The binder covered a largely helical surface of a heavy metal-responsive transcriptional regulator from Bacteroidota, where an exposed aromatic ring lay among charged side chains, next to a short loop.

Target sequence: MLIGEIAQKTNLSRDTIRFYEKKGLIQVERTVSEWNNYKDYKEETLHKLILIKKAKGFGFTLNEISDIITMYDLNEATCEIMGAKIKEKLHTIDKKISDLQEMKMTIIRRVEQARNECISTPKANCQSL

Starting design (83 residues): MSKEAEEFIDAFGDEVVEKYRAEGRDAALAMLADFVGSERGNAFAESFNEQAPEFPHLEDLLEFLKFRVEEHVKDAMRDEGLI

Nothing here was measured; all structures and effects on binding were predicted.

The binder's fourth helix lay across target Asp15, Arg18, Phe19 and Lys22, while the loop preceding it met target Lys56 and Gly59. Each mutant was built on the current lead, initially the starting design, and compared with it.

## Mutant 1: D60E+F67L

Binder Asp60 touched target Leu62 and hydrogen-bonded to its backbone, while Phe67 rested on target Arg18, Phe19 and Lys22. With D60E+F67L, the binder was predicted to bind far less tightly. No reliable pose emerged, and either the longer acid or the missing ring could have been responsible.

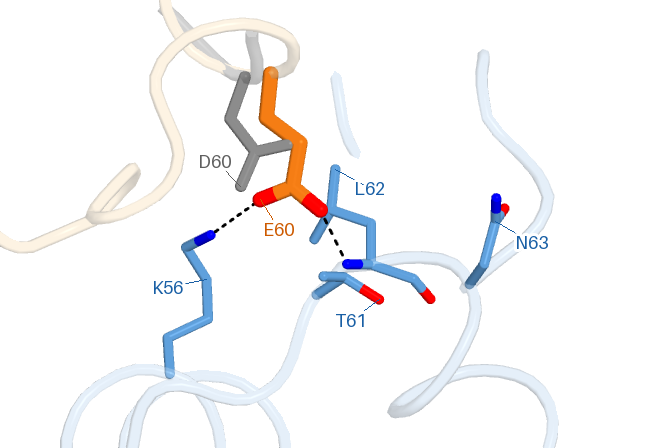
D60E near target Lys56, Thr61 and Leu62, with the old side chain gray, the new one orange and target residues blue. Throughout, dashed lines are the polar contacts of just the one model drawn; the text goes by what most predictions agree on, which may be fewer bonds.

## Mutant 2: F67I+E70Y

Besides Phe67, this mutant replaced binder Glu70, which formed a salt bridge with target Lys22. Introducing F67I+E70Y brought a large decline in predicted binding. The complex could not be modelled confidently, perhaps because a ring and a charge pair beside Lys22 were removed together.

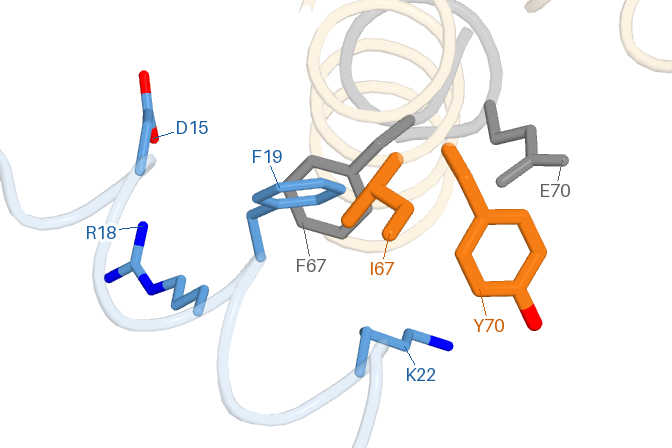
F67I+E70Y with target Arg18, Phe19 and Lys22.

## Mutant 3: E70L

Here binder Glu70, the partner of target Lys22, was changed alone. Under E70L, computed affinity moved downward. Leucine made no lasting target contact, suggesting that the salt bridge had been useful in this design.

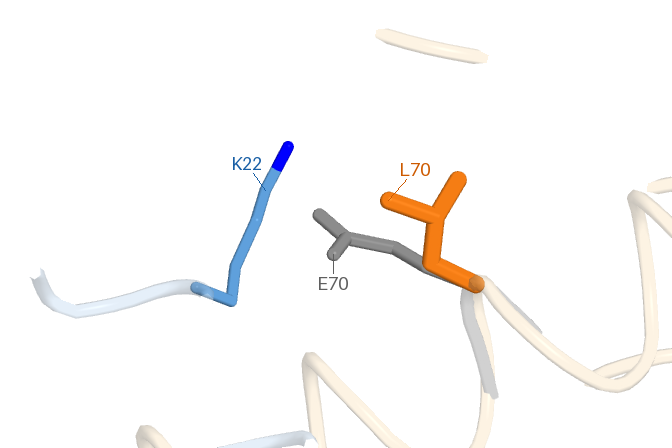
E70L beside target Lys22.

## Mutant 4: F55W

The change F55W enlarged a binder loop residue that lay against target Phe19, Tyr20 and Leu62. The predicted outcome was improved binding, and this mutant became the lead. Trp55 contacted target Phe19 and Lys56, and binder His57 settled against Gly59, although Glu54 lost its hydrogen bond to target Thr16. The broader indole may have fitted better between the aromatic ring and the lysine's hydrocarbon chain.

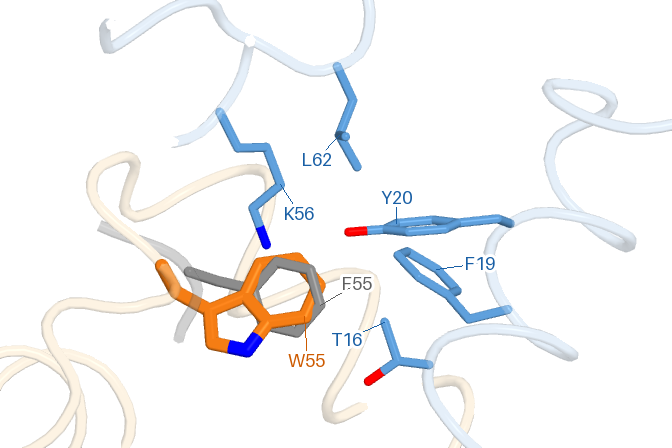
F55W among target Phe19, Tyr20, Lys56 and Leu62.

## Mutant 5: E63L+F64Y

Binder Glu63 touched target Phe19 and paired with Lys23, while Phe64 contacted target Asp15 and Phe19. Against the current lead, E63L+F64Y was predicted to leave binding about the same, and it was not adopted. The Lys23 and Asp15 contacts disappeared, but both new residues still covered Phe19, which may have mattered more.

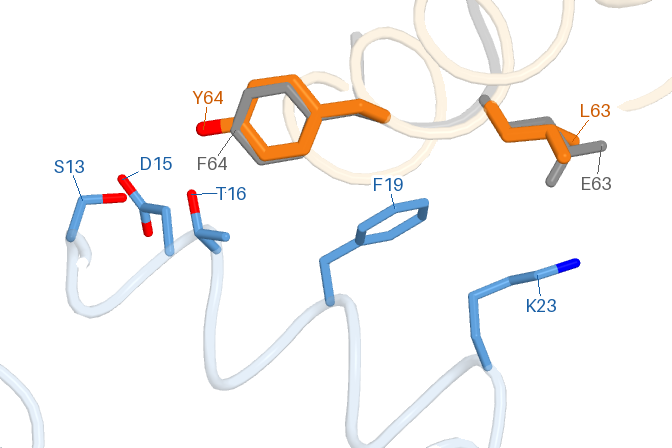
E63L+F64Y with target Asp15, Phe19 and Lys23.

## Mutant 6: H57T+E63F

Binder His57 hydrogen-bonded to the backbone of target Gly59 and leaned on Gly59 and Thr61; Glu63 met Phe19 and Lys23. The expected effect of H57T+E63F on affinity was strongly detrimental. The binder's placement became uncertain. Threonine may have been too short to reach the target loop, or phenylalanine too bulky at position 63.

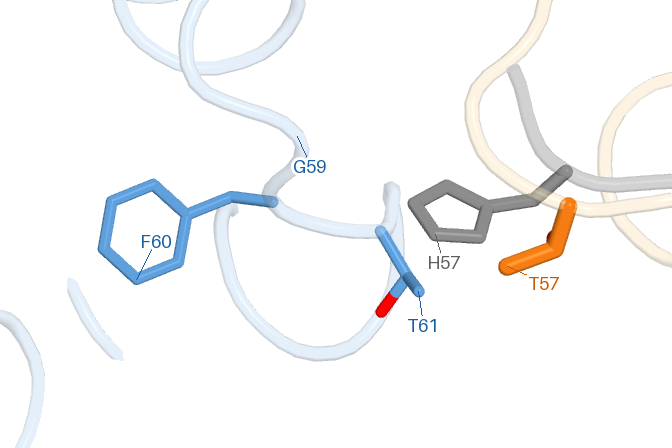
H57T beside target Gly59, Phe60 and Thr61.

## Mutant 7: D60E+F64M

Binder Asp60 held the backbone of target Leu62, and Phe64 lay over Asp15 and Phe19. With D60E+F64M, the binder appeared in the model to bind much less tightly. No dependable complex was obtained. Flexible methionine may have covered Phe19 less well than a ring, but its effect could not be separated from that of D60E.

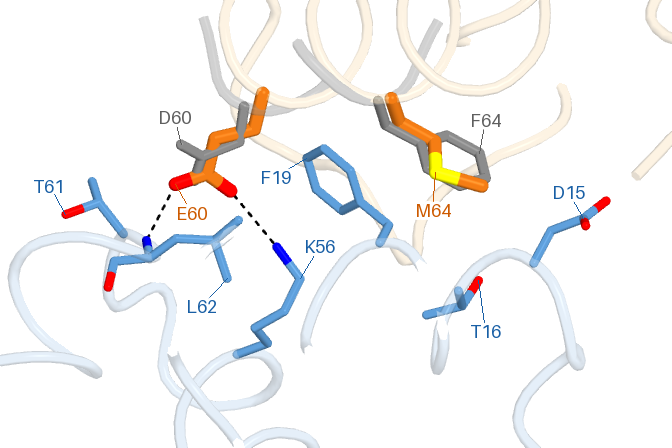
D60E+F64M with target Asp15, Phe19 and Leu62.

## Mutant 8: F67Q+R68K

Binder Phe67 spanned target Arg18, Phe19 and Lys22, and neighbouring Arg68 lay against Asp15 in a salt bridge. Introducing F67Q+R68K produced a steep decline in computed binding. The pose was unresolved. Lysine preserved the charge, so losing the ring was a plausible cause, though arginine's shape may also have counted.

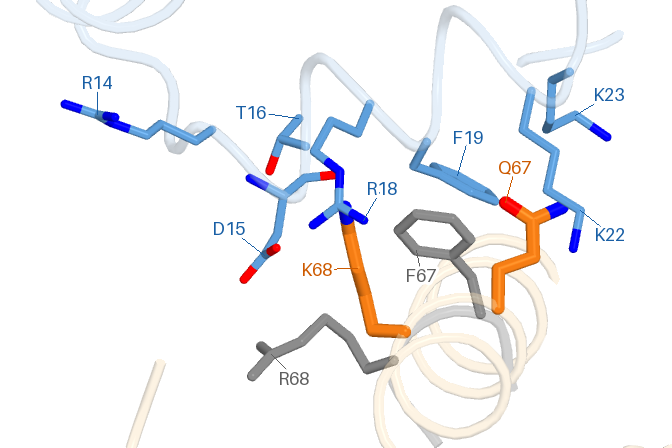
F67Q+R68K laid onto the earlier design's pose, near target Asp15, Arg18, Phe19 and Lys22.

## Mutant 9: V36T+N49L

Binder Val36 and Asn49, in the second and third helices, had no persistent target contacts. Under V36T+N49L, predicted affinity moved upward, and both changes were carried forward. Neither new residue engaged the target, so the contacts did not explain the gain.

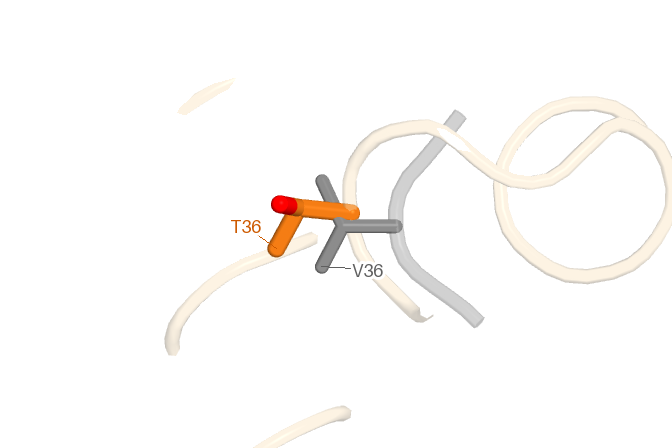
V36T, with no target residue close enough to be drawn.

## Mutant 10: E54D+H57T+R68H+E70D

The changes E54D+H57T+R68H+E70D shortened binder residues that met target Lys56 (through a backbone hydrogen bond), Gly59 and Thr61, Asp15, and Lys22, respectively. The modelled outcome was a large decline in binding. No convincing pose remained, possibly because several polar groups fell short of their partners at once.

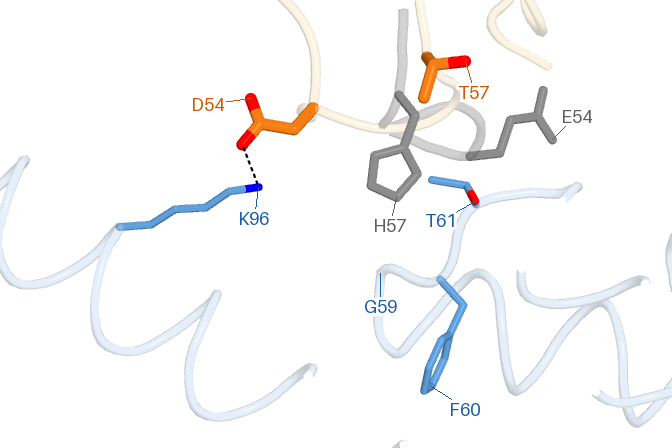
E54D and H57T near target Gly59, Thr61 and Lys96.

## Mutant 11: P56N+A76L

Neither Pro56 in the binder loop nor Ala76 in its fourth helix steadily touched the target. Relative to the current lead, P56N+A76L was predicted to give a poorer binder. Asn56 hydrogen-bonded to the backbone of target Lys56, and Leu76 stayed out of contact. Binder Trp55 replaced Glu54 in making a backbone hydrogen bond to Lys56 but stopped packing against it, so the loop seemed to trade contacts more than add them.

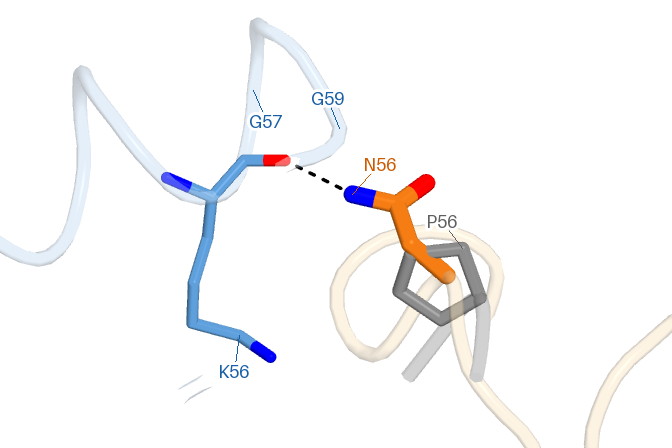
P56N near target Lys56, Gly57 and Gly59.

## Mutant 12: S47T+P56N

Binder Ser47, in the third helix, lacked a regular target partner, as did Pro56. The computed effect of S47T+P56N on affinity was detrimental. Thr47 made no stable contact, and the loop repeated the exchange seen in mutant 11. Binder Lys74 also approached target Lys22, which may have added repulsion.

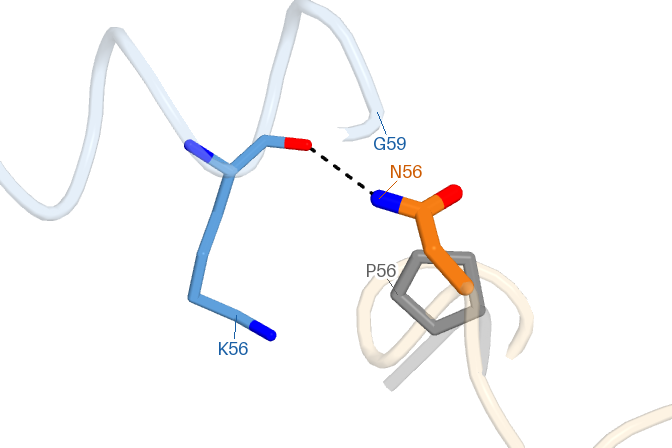
P56N beside target Lys56 and Gly59.

## Mutant 13: E54W+F67Y

Binder Glu54 made a backbone hydrogen bond with target Lys56, and Phe67 sat on Arg18, Phe19 and Lys22. With E54W+F67Y, the binder was expected to bind far less tightly. Tyr67 kept the same partners, but Trp54 had none and binder Trp55 left Phe19. This pointed to a disturbed loop, without excluding a cost from the tyrosine hydroxyl.

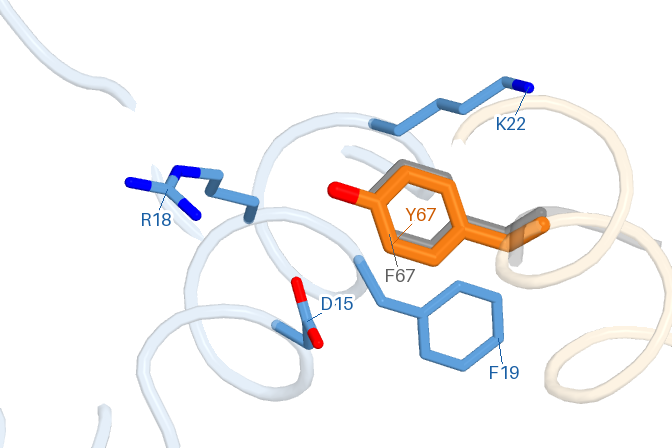
F67Y with target Arg18, Phe19 and Lys22.

## Mutant 14: R25Q+A30D+W55F+D60E

Binder Arg25 and Ala30, in the second helix, lay outside the interface; Trp55 touched target Phe19 and Lys56, and Asp60 held Leu62. Introducing R25Q+A30D+W55F+D60E led to a decline in predicted binding. Glu60 kept its hold on Leu62, touched Thr61 and formed a salt bridge with Lys56, so glutamate could be accommodated. However, Phe55 contacted only Phe19, and binder His57 lost its bond to Gly59, losses that may have outweighed the additions.

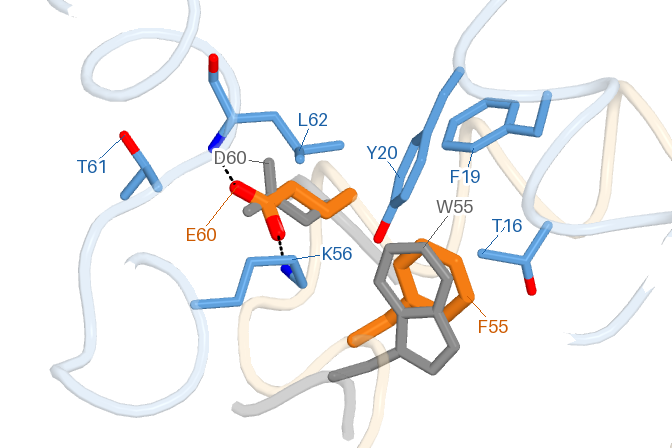
W55F and D60E among target Phe19, Lys56, Thr61 and Leu62.

## Mutant 15: D10E+P56N+L61A+K74E

Binder Asp10 (first helix), Pro56 (loop), Leu61 and Lys74 (fourth helix) all lacked steady target contacts. Under D10E+P56N+L61A+K74E, modelled affinity rose, making this the current lead.

Of the new residues, only Asn56 engaged the target, again at the Lys56 backbone. Binder Trp55 gained contact with Thr16 but stopped packing against Lys56, and the Glu54–Lys56 and Glu70–Lys22 interactions were lost. Binder Glu6 and Arg68 neared like charges at target Asp15 and Arg18, respectively. The contacts thus offered no clear explanation. Since P56N had accompanied declines earlier, the other changes probably mattered; K74E, for example, may have removed repulsion from Lys22.

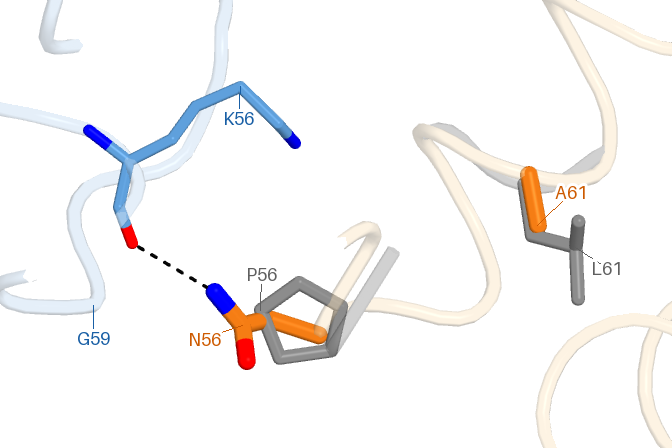
P56N and L61A near target Lys56 and Gly59.

## Mutant 16: E6Q+H57Y+D60N+E71Q

The changes E6Q+H57Y+D60N+E71Q replaced binder Glu6 near target Asp15, His57 on Gly59 and Thr61, Asp60 on Leu62, and Glu71, which paired with Arg18. The predicted outcome was a sharp decline in binding. Gln6 relieved a like-charge approach, Glu70 regained Lys22, and Tyr57 kept the loop contacts while adding a hydrogen bond to target Lys89. However, Asn60 lost the Leu62 backbone bond and Gln71 only grazed Asp15 and Arg18, suggesting that one or both of these acids were important.

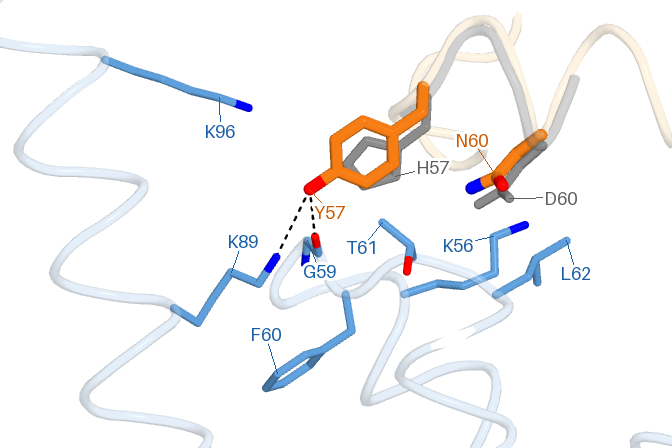
H57Y and D60N with target Gly59, Thr61, Leu62 and Lys89.

## Mutant 17: F67V

Binder Phe67, still resting on target Arg18, Phe19 and Lys22, was changed alone. Against the current lead, F67V was predicted to leave a much poorer binder. Valine reached Phe19 and Lys22 but not Arg18, and the Glu71–Arg18 salt bridge also disappeared. A small branched side chain apparently could not replace the broad ring.

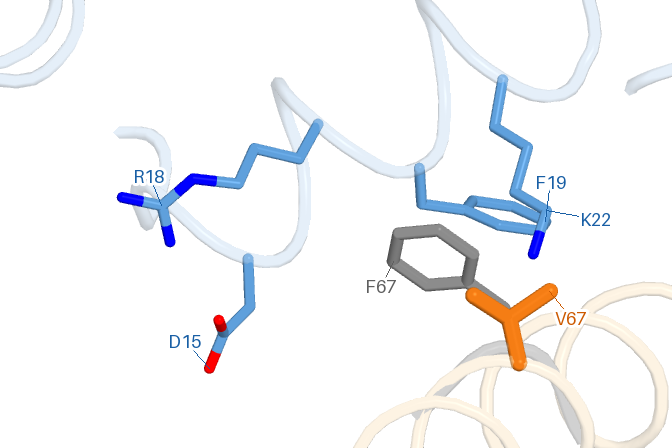
F67V with target Arg18, Phe19 and Lys22.

## Final design and preferences of the target

Mutant 15 was the best design overall, with a confidently modelled interface and far better predicted binding than the start. It carried D10E+V36T+N49L+F55W+P56N+L61A+K74E.

Final sequence: MSKEAEEFIEAFGDEVVEKYRAEGRDAALAMLADFTGSERGNAFAESFLEQAPEWNHLEDALEFLKFRVEEHVEDAMRDEGLI

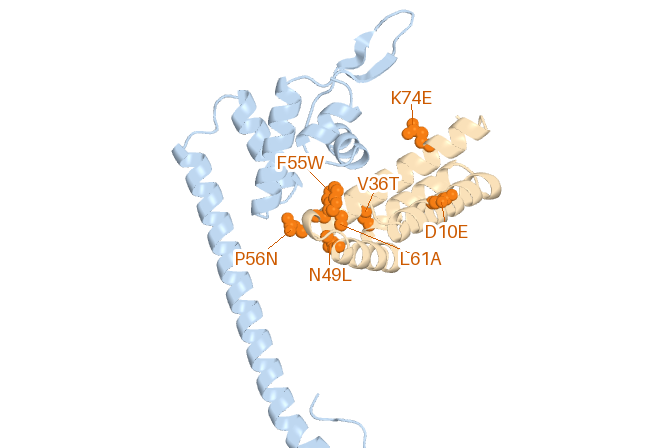
The final complex, with the target pale blue, the binder pale orange and side chains differing from the start as orange spheres.

The predictions favored aromatic cover for target Phe19: tryptophan at binder position 55, phenylalanine at 67, and a ring at 64, where tyrosine was tolerated alongside E63L. Every mutant that replaced Phe67 fared far worse, although only F67V isolated the position.

Along the target loop, the favored designs kept binder His57 and Asp60, hydrogen-bonded to the backbones of Gly59 and Leu62. Around Phe19, they placed binder Arg68 opposite Asp15 and Glu71 opposite Arg18, though none of these residues was changed alone. The Glu63–Lys23 pair seemed dispensable, and Glu70 appeared useful early even though its salt bridge was absent from the final model. Asn56 and the changes outside the interface were supported only in combination.

Overall, the predictions argued against shrinking the aromatic residues, shortening or neutralizing several polar contacts together, and accepting a new hydrogen bond at the expense of existing packing.